# Shaping a nanobody against CorA, residue by residue

The most distinctive residue at this site is a target arginine at the end of a helix, flanked by a pair of aspartates from the nanobody's CDR2. The target is the magnesium and cobalt transport protein CorA from an unclassified Paenibacillus. All structures and binding outcomes here come from a prediction model, not from measurement.

Target sequence: MSELSPKERLYWLMELLIRKEIETSKFCDEFYQTYEHDLNEDLSDIEKTLFMEISHKGSRFSEFHEDHLQYPGVYVTDLDIRSLVLDSWTKLKGR

Starting nanobody: QVQLQESGGGLVQAGGSLRLSCAASGNSSSRHFMGWYRQAPGKEREFVAGILIDGDTIYADSVKGRFTISRDNAKNTVYLQMNSLKPEDTAVYYCAVAKRFLSRPGGSGYYWGQGTQVTVSS

Co-folded model of the target and the binder:
């Protein structure tokens, strides 16, 4: 239940986002916390690459239109995050 | 659990310079957003400058070309060099650490310092 390892939690968060069971902003924050601060196990090379990209792109997510307008080229959109996570999930699960 | 300590504020004449520092403790990783916000009396807190996780720097239009943000990852410390100061820069300056850059952050997910006063006299 709540005994998921940090790596298992990263996969679980991705699954929640794909199923639309978590808001994108909360996903970005929780994924960051788990990846940057809680992780205590080795990752495969593909996991390192994909999780780092998700964490970094997530740090550039804003749900506020004003941010995107005022800081062009800085922010990623909800669709950008969802597309990245789905593509990453497919690569990680062999789909 | 992140604690932030600002320093470097003070009184300076218009056209002068100040350098602010903010040290973060209680965080084992330097991979986070760090930035400066400011609040003048009777106004909302506004974004000034920030460094993203990947090292990119962002500035509010009102400070571009005058302020420079930098970070020392080994010390988990961010600096704000403020040149060509104007009376309009007078405010309490707050250091922030967060997971995501937001120009108008809510209360959630941001850690704030106690603030340091910058006063620019004409």
């Amino acid at each position: 239940m709540s005994e998921l390892s940090p790596k298992e939690r990263l996969y679980w968060l991705m699954e929640l986002l794909i199923r639309k069971e978590i808001e994108t902003s909360k996903f970005c924050d929780e994924f960051y916390q788990t990846y940057e601060h809680d992780l205590n196990e080795d990752l495969s090379d593909i996991e390192k690459t994909l999780f780092m990209e998700i964490s970094h792109k997530g740090s550039r997510f804003s749900e506020f239109h004003e941010d995107h307008l005022q800081y062009p080229g800085v922010y990623v959109t909800d669709l950008d995050i969802r597309s990245l996570v789905l593509d990453s999930w497919t690569k990680l699960k062999g789909r | 659990q992140v604690q932030l300590q600002e320093s470097g504020g003070g009184l300076v004449q218009a056209g002068g310079s100040l350098r602010l520092s903010c040290a973060a403790s209680g965080n084992s990783s330097s991979r986070h957003f760090m930035g400066w916000y400011r609040q003048a009396p009777g106004k909302e807190r506004e974004f000034v400058a920030g460094i993203l996780i990947d090292g990119d720097t962002i500035y509010a239009d009102s400070v571009k070309g005058r302020f420079t943000i930098s970070r020392d990852n080994a010390k988990n410390t961010v600096y704000l060099q403020m040149n060509s100061l104007k009376p309009e820069d007078t405010a309490v300056y707050y250091c922030a650490v967060a997971k995501r850059f937001l120009s108008r952050p809510g209360g959630s997910g941001y850690y704030w310092g106690q603030g340091t006063q910058v006063t620019v006299s004409s």

Numbering is sequential along each chain, with no antibody scheme applied. That arginine is target Arg60, and its partners are binder Asp54 and Asp56. CDR1 lies along target Tyr32, Glu36 and His37, while CDR3 stretches from target Ser25 and Asp29 to the segment between Ser59 and Tyr75. Each variant is made from the current lead and compared with it, beginning with the starting nanobody.

## CDR3 and its CDR2 neighbor

The predicted binding call for F101L+S103K is a large loss. In the current lead, binder Phe101 rests against target Tyr71, Val74 and Tyr75, and binder Ser103 hydrogen-bonds to target Asp67. The variant cannot be placed reliably on the target, so there are no new contacts to read, and the blame cannot be divided.

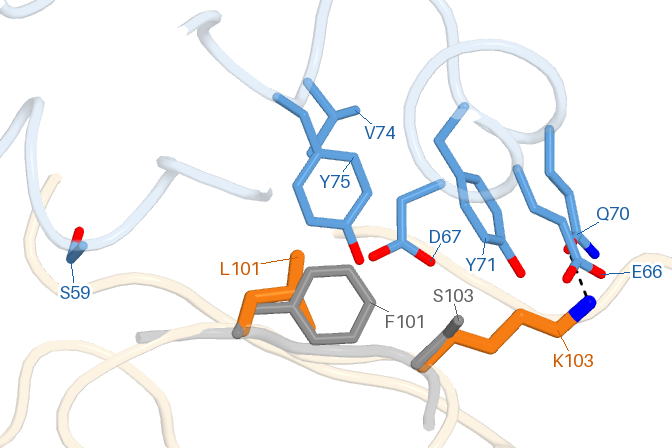
F101L+S103K near target Asp67, Tyr71, Val74 and Tyr75, with old side chains gray, new ones orange and target residues blue. The close-ups each come from a single predicted structure, whose polar contacts are dashed; the discussion ignores those that don't recur across predictions.

Carrying L52R+S103N, the binder is predicted to interact far more weakly than the current lead. Again the model settles on no trustworthy arrangement. Binder Leu52 normally leans on target Arg60, so an arginine there could be repelled, and asparagine at 103 may fit target Asp67 less well than serine. Both explanations are guesses.

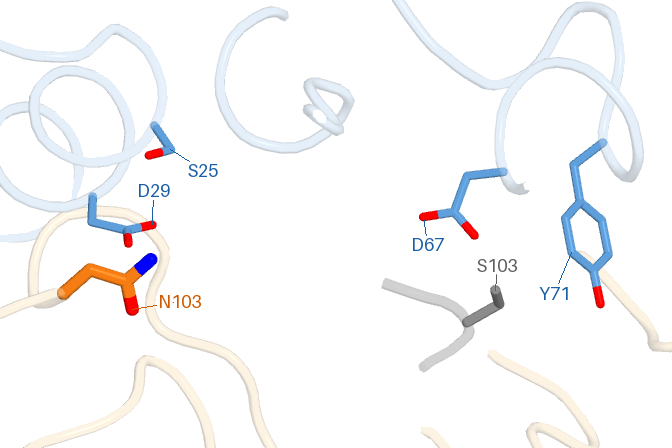
S103N, laid onto the earlier design's pose, with target Ser25, Asp29, Asp67 and Tyr71.

With L52W+L102K in place, the binder appears in the model to underperform the current lead. Binder Trp52 keeps target Arg60 and reaches Val74, but Lys102 gives up the leucine's contact with target Ser62 and Phe64 and only grazes Tyr75. Binder Arg31 also loses its salt bridge to target Glu36. Lysine is plausibly a poor partner for the Phe64 ring, though the tryptophan could contribute too.

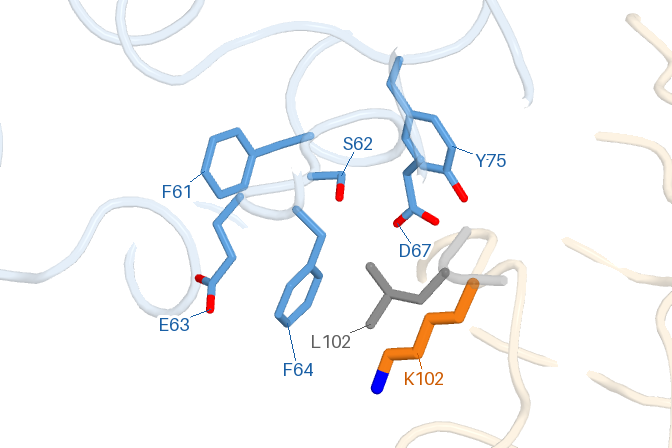
L102K beside target Ser62, Phe64 and Tyr75.

## Along the helix from target Ser25 to His37

From what the model says, H32P+K99Y likely enhances binding. Binder His32 hardly reaches target Tyr32, whereas Pro32 sits against both Tyr32 and Ser59. Binder Tyr99 keeps the lysine's contacts with target Asp29 and Tyr32 and adds Gln33. CDR1 residues Ser28, Ser30 and Arg31 now engage target His37, at the cost of the salt bridge to Glu36. A compact proline and a broad aromatic ring may together fit this helix more closely, but neither can take sole credit. This variant becomes the current lead.

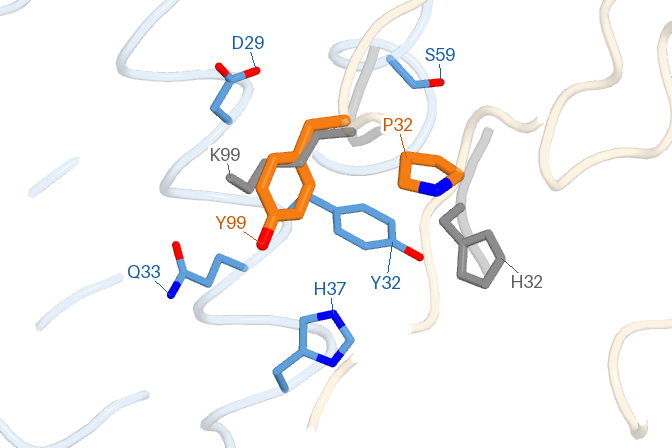
H32P+K99Y with target Asp29, Tyr32, Gln33, His37 and Ser59.

For S29H+R100Q, the computed call is a large loss. Binder Arg100 forms salt bridges with target Asp29 and Glu63, hydrogen-bonds to the Phe61 backbone, and lies against Ser25, Cys28, Ser59 and Phe61. Glutamine, shorter and neutral, retains only the packing against Phe61, and binder Phe101 loses its backbone bond to target Ser59. Binder His29 meets target His37 more fully than serine does, so the missing arginine is the likelier cause.

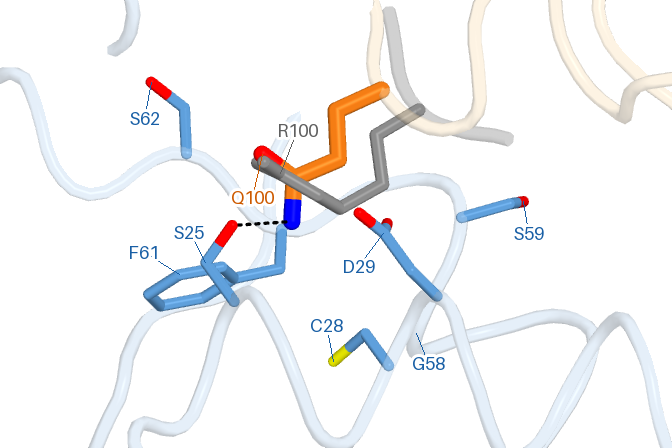
R100Q among target Ser25, Asp29, Ser59 and Phe61.

Carrying Y99F+S103Y, the binder forms a modelled interaction weaker than the current lead's. Binder Phe99 touches the same target residues as the tyrosine, which points suspicion at position 103. There, the new ring reaches target Gln70 and Tyr71, and a backbone hydrogen bond to Tyr75 appears, but serine's bonds to Asp67 vanish. The added bulk seems a poor trade for that polar fit.

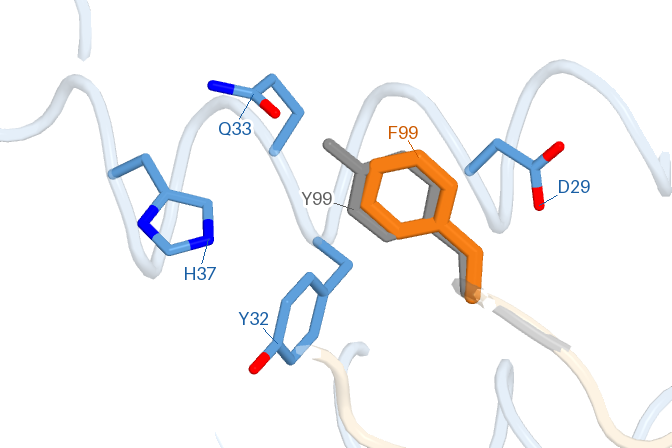
Y99F beside target Asp29, Tyr32 and Gln33.

## The CDR3 tip

With R100G in place, the binder is predicted to fall far short of the current lead. This variant isolates the arginine. Glycine merely brushes target Ser59, leaving Asp29 and Glu63 without their positive partner, and binder Leu102 slips off target Ser62. The site apparently needs a long, cationic side chain to span its acids.

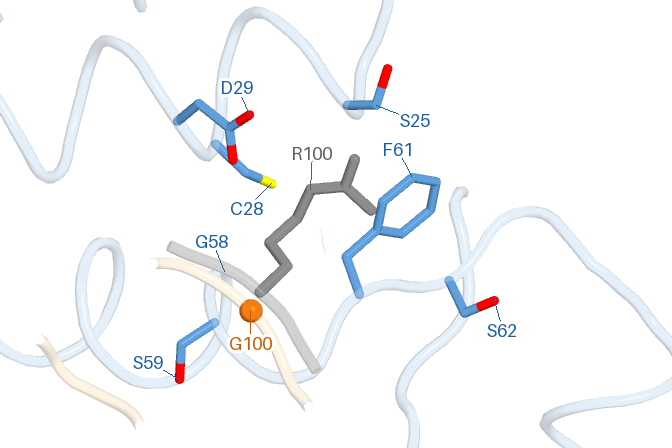
R100G with target Ser25, Cys28, Asp29, Ser59 and Phe61.

According to the model, F101I likely diminishes binding. Binder Ile101 preserves the main-chain hydrogen bond with target Ser59 and still touches Tyr75, but loses Tyr71, Val74 and the backbone bond to Tyr75. Hydrophobicity alone seems insufficient, since a short, branched side chain cannot cover the surface that a flat ring does.

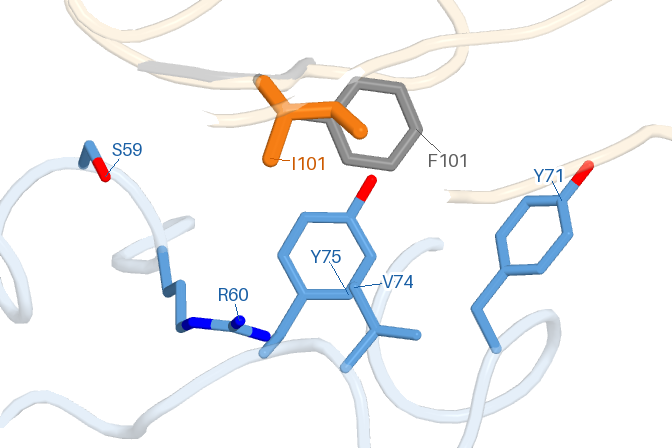
F101I facing target Ser59, Tyr71, Val74 and Tyr75.

The predicted call for F101D is a heavy loss. All of the phenylalanine's contacts disappear, and the new carboxylate lands near target Asp67, another negative charge. Neighboring binder Leu102 also leaves target Ser62 and Phe64, although binder Arg104 picks up Phe64. Repulsion on top of lost packing would explain why aspartate fares worse than isoleucine.

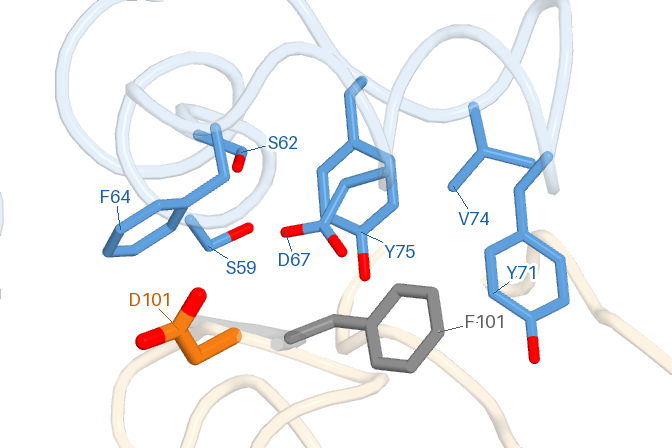
F101D near target Phe64, Asp67, Tyr71 and Tyr75.

With S103P, the computed interaction is weaker than that of the current lead. Binder Ser103 hydrogen-bonds to target Asp67 through both backbone and side chain. Proline stays against Asp67 and Tyr71, but has neither an amide hydrogen nor a hydroxyl to donate. Binder Leu102 loses its packing too, and a new salt bridge from binder Arg104 to target Asp67 apparently cannot compensate.

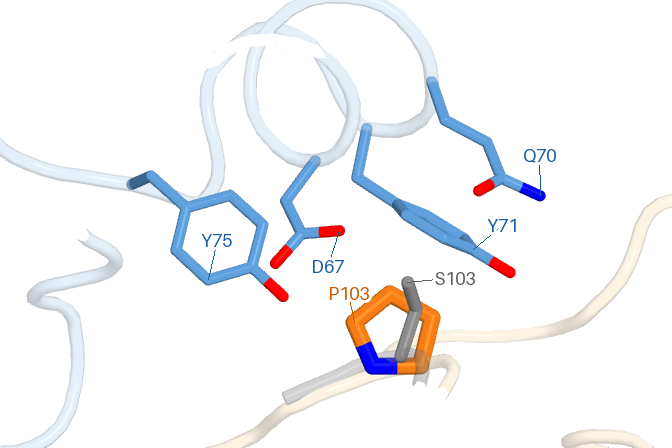
S103P beside target Asp67, Gln70, Tyr71 and Tyr75.

## CDR1, CDR2 and the flanks of CDR3

With S30R+I53L in place, the binder appears to roughly match the current lead in predicted binding. Binder Arg30 keeps the backbone bond to target His37 and adds a salt bridge to Glu36, while binder position 53 trades target His56 for Tyr32. The changes may cancel, or each may matter little. Neither is carried forward.

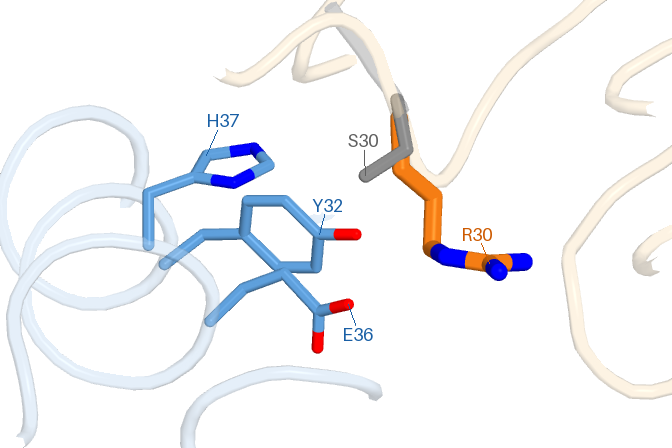
S30R with target Tyr32, Glu36 and His37.

The model suggests that A98G likely strengthens binding. Binder position 98 makes no lasting target contact as either alanine or glycine, and the only other change is that binder Ser103 stops leaning on target Tyr71. The contacts do not explain the gain, though glycine might let CDR3 settle with less strain. The mutation joins H32P+K99Y in the current lead.

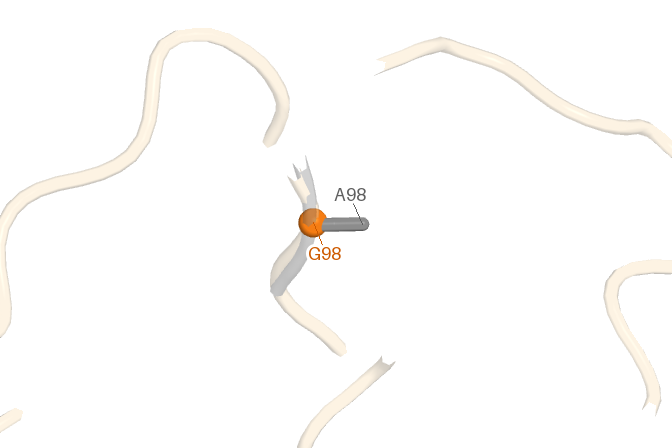
A98G in the binder, with no target residue close enough to be drawn.

The modelled call for D56V+S108P is a loss. Binder Asp56 lies against target Arg60 and forms a salt bridge with it, whereas uncharged valine scarcely reaches it. Binder position 108 has no stable target contact before or after. The lost charge pair is the natural suspect, although proline could also alter the shape of CDR3.

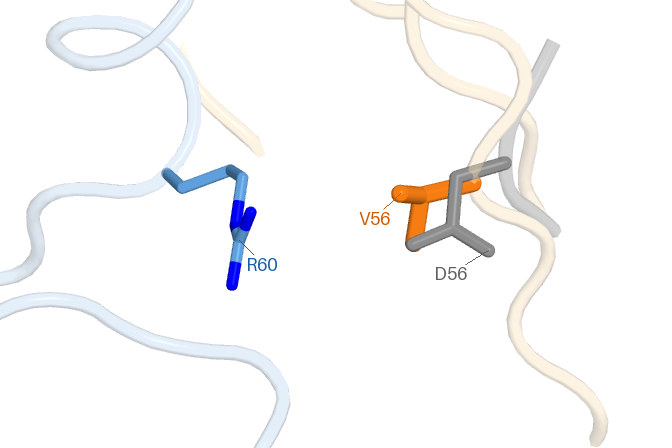
D56V next to target Arg60.

## Around target Asp67

Carrying F101I+S103P, the binder is expected to hold the target far more weakly than the current lead does. Binder Ile101 again lacks the ring's contacts with target Tyr71 and Val74, and Pro103 now has no consistent partner. Binder Arg104 reaches target Phe64 and Asp67 as Leu102 leaves Phe64. Each mutation is harmful alone in the previous lead, and their costs seem to accumulate.

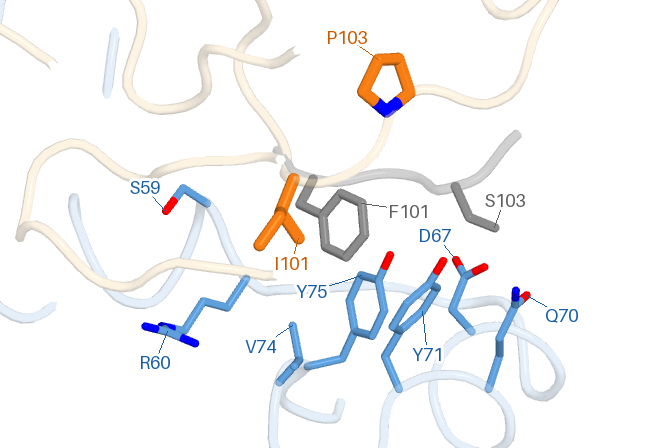
F101I+S103P with target Ser59, Asp67, Tyr71, Val74 and Tyr75.

With only S103P added, this time on top of A98G, the binder again underperforms the current lead in the prediction. Proline touches target Asp67 and Tyr71 without serine's hydrogen bonds, and binder Leu102 loses target Ser62. Seeing the penalty in both backgrounds supports the idea that those bonds matter.

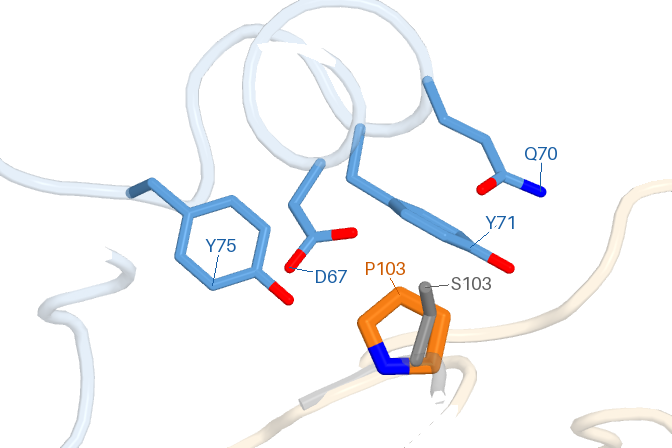
S103P near target Asp67, Gln70, Tyr71 and Tyr75.

## Target His37, Arg60 and the tyrosines

Going by the model, P32W likely diminishes binding sharply. Binder Pro32 nestles against target Tyr32 and Ser59, while tryptophan instead contacts His37 and makes a backbone bond to Tyr32. Binder Ser28 and Ser30 let go of target His37, although binder Arg31 regains its salt bridge to target Glu36. The bulky indole probably forces CDR1 into a less favorable arrangement.

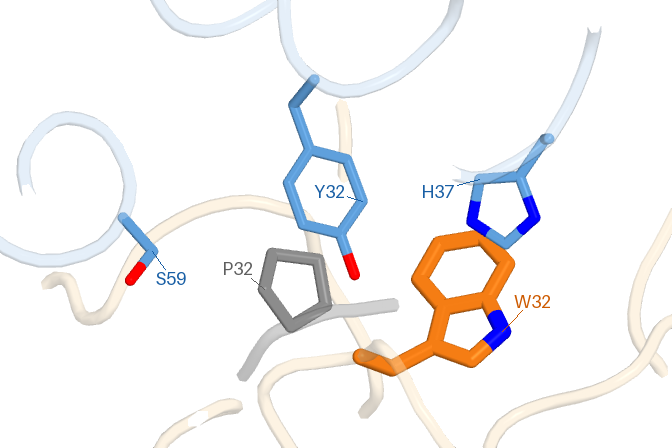
P32W among target Tyr32, His37 and Ser59.

For S28G+D56V, the predicted call is a loss. Binder Gly28 keeps only a trace of serine's contact with target His37, and binder Val56 no longer engages target Arg60. Both variants containing D56V lose ground, which suggests that the acid is useful, though neither tests it alone.

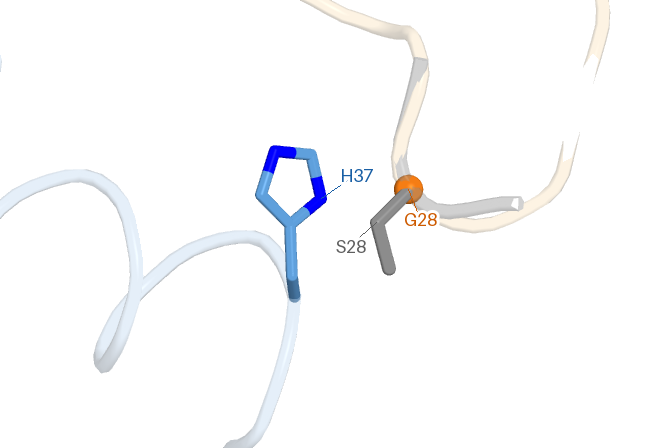
S28G beside target His37.

Carrying F101L, the binder forms a weaker computed interaction than the current lead. Leucine preserves the backbone hydrogen bonds with target Ser59 and Tyr75 and still rests on Tyr75. Only the contacts with Tyr71 and Val74 go missing, making this the cleanest sign that the phenyl ring's reach matters.

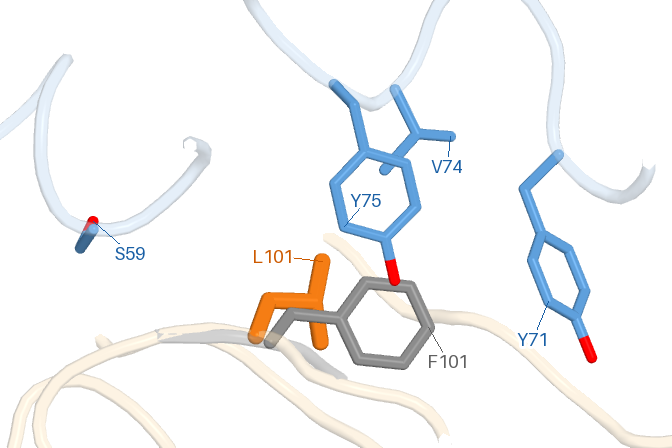
F101L facing target Ser59, Tyr71, Val74 and Tyr75.

With P32M+D56E in place, the binder looks about level with the current lead in the model. Binder Glu56 maintains the salt bridge to target Arg60, while binder Met32 only skims target Tyr32. CDR1 shifts its grip, with Ser28 and Ser30 releasing target His37 as binder Ser29 and Arg31 engage target Glu36. That exchange may offset the lost proline packing. The current lead stays.

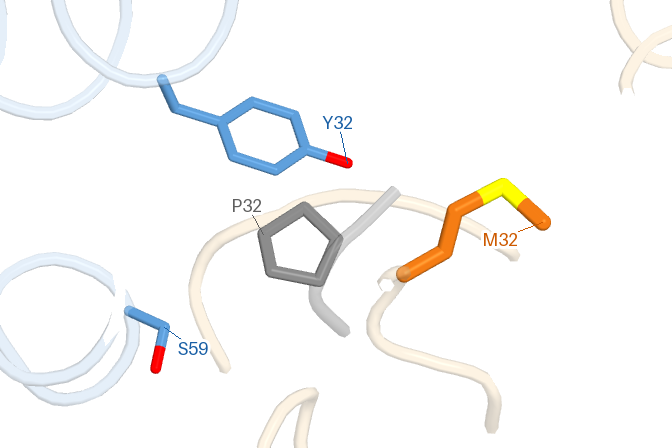
P32M near target Tyr32 and Ser59.

## What this surface wants from a binder

The best design overall is H32P+A98G+K99Y. It is predicted to bind far better than the starting nanobody, and its interface is modelled with confidence.

Final sequence: QVQLQESGGGLVQAGGSLRLSCAASGNSSSRPFMGWYRQAPGKEREFVAGILIDGDTIYADSVKGRFTISRDNAKNTVYLQMNSLKPEDTAVYYCAVGYRFLSRPGGSGYYWGQGTQVTVSS

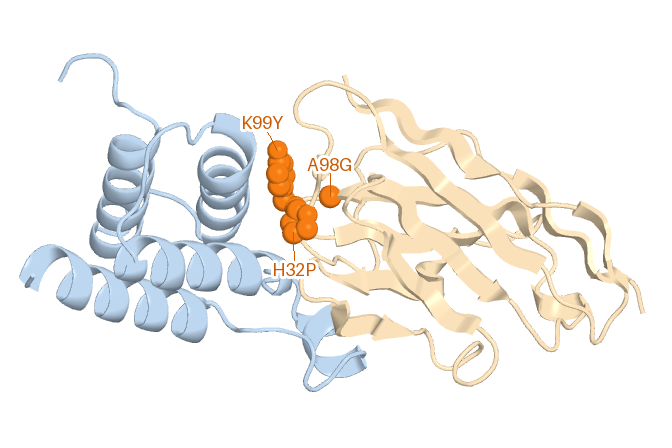
The whole final complex, with the target pale blue, the binder pale orange and the side chains changed by H32P+A98G+K99Y as orange spheres.

The predictions favor an intact CDR3 tip above all. Binder position 100 wants arginine, with the length and charge to bridge target Asp29 and Glu63. Position 101 wants a phenyl ring across target Tyr71, Val74 and Tyr75, where aliphatic replacements fall short and aspartate does much worse. Position 103 favors a small hydrogen-bond donor, serine, facing target Asp67. Leucine at 102 seems to suit target Phe64, though it is never changed alone.

Around that core, the predictions favor an acid at binder position 56 to pair with target Arg60, and glutamate appears acceptable. They also favor Pro32 together with Tyr99 against the target helix, and glycine at 98 despite its lack of steady target contact. Binder position 32 has some latitude, since methionine is tolerated alongside D56E.

The things to avoid in the binder are tryptophan at 32, proline at 103, a negative charge at 101, and the loss of charge at 100 or, probably, 56. A new salt bridge elsewhere is no guarantee of progress, as several variants gain one without any predicted improvement in binding.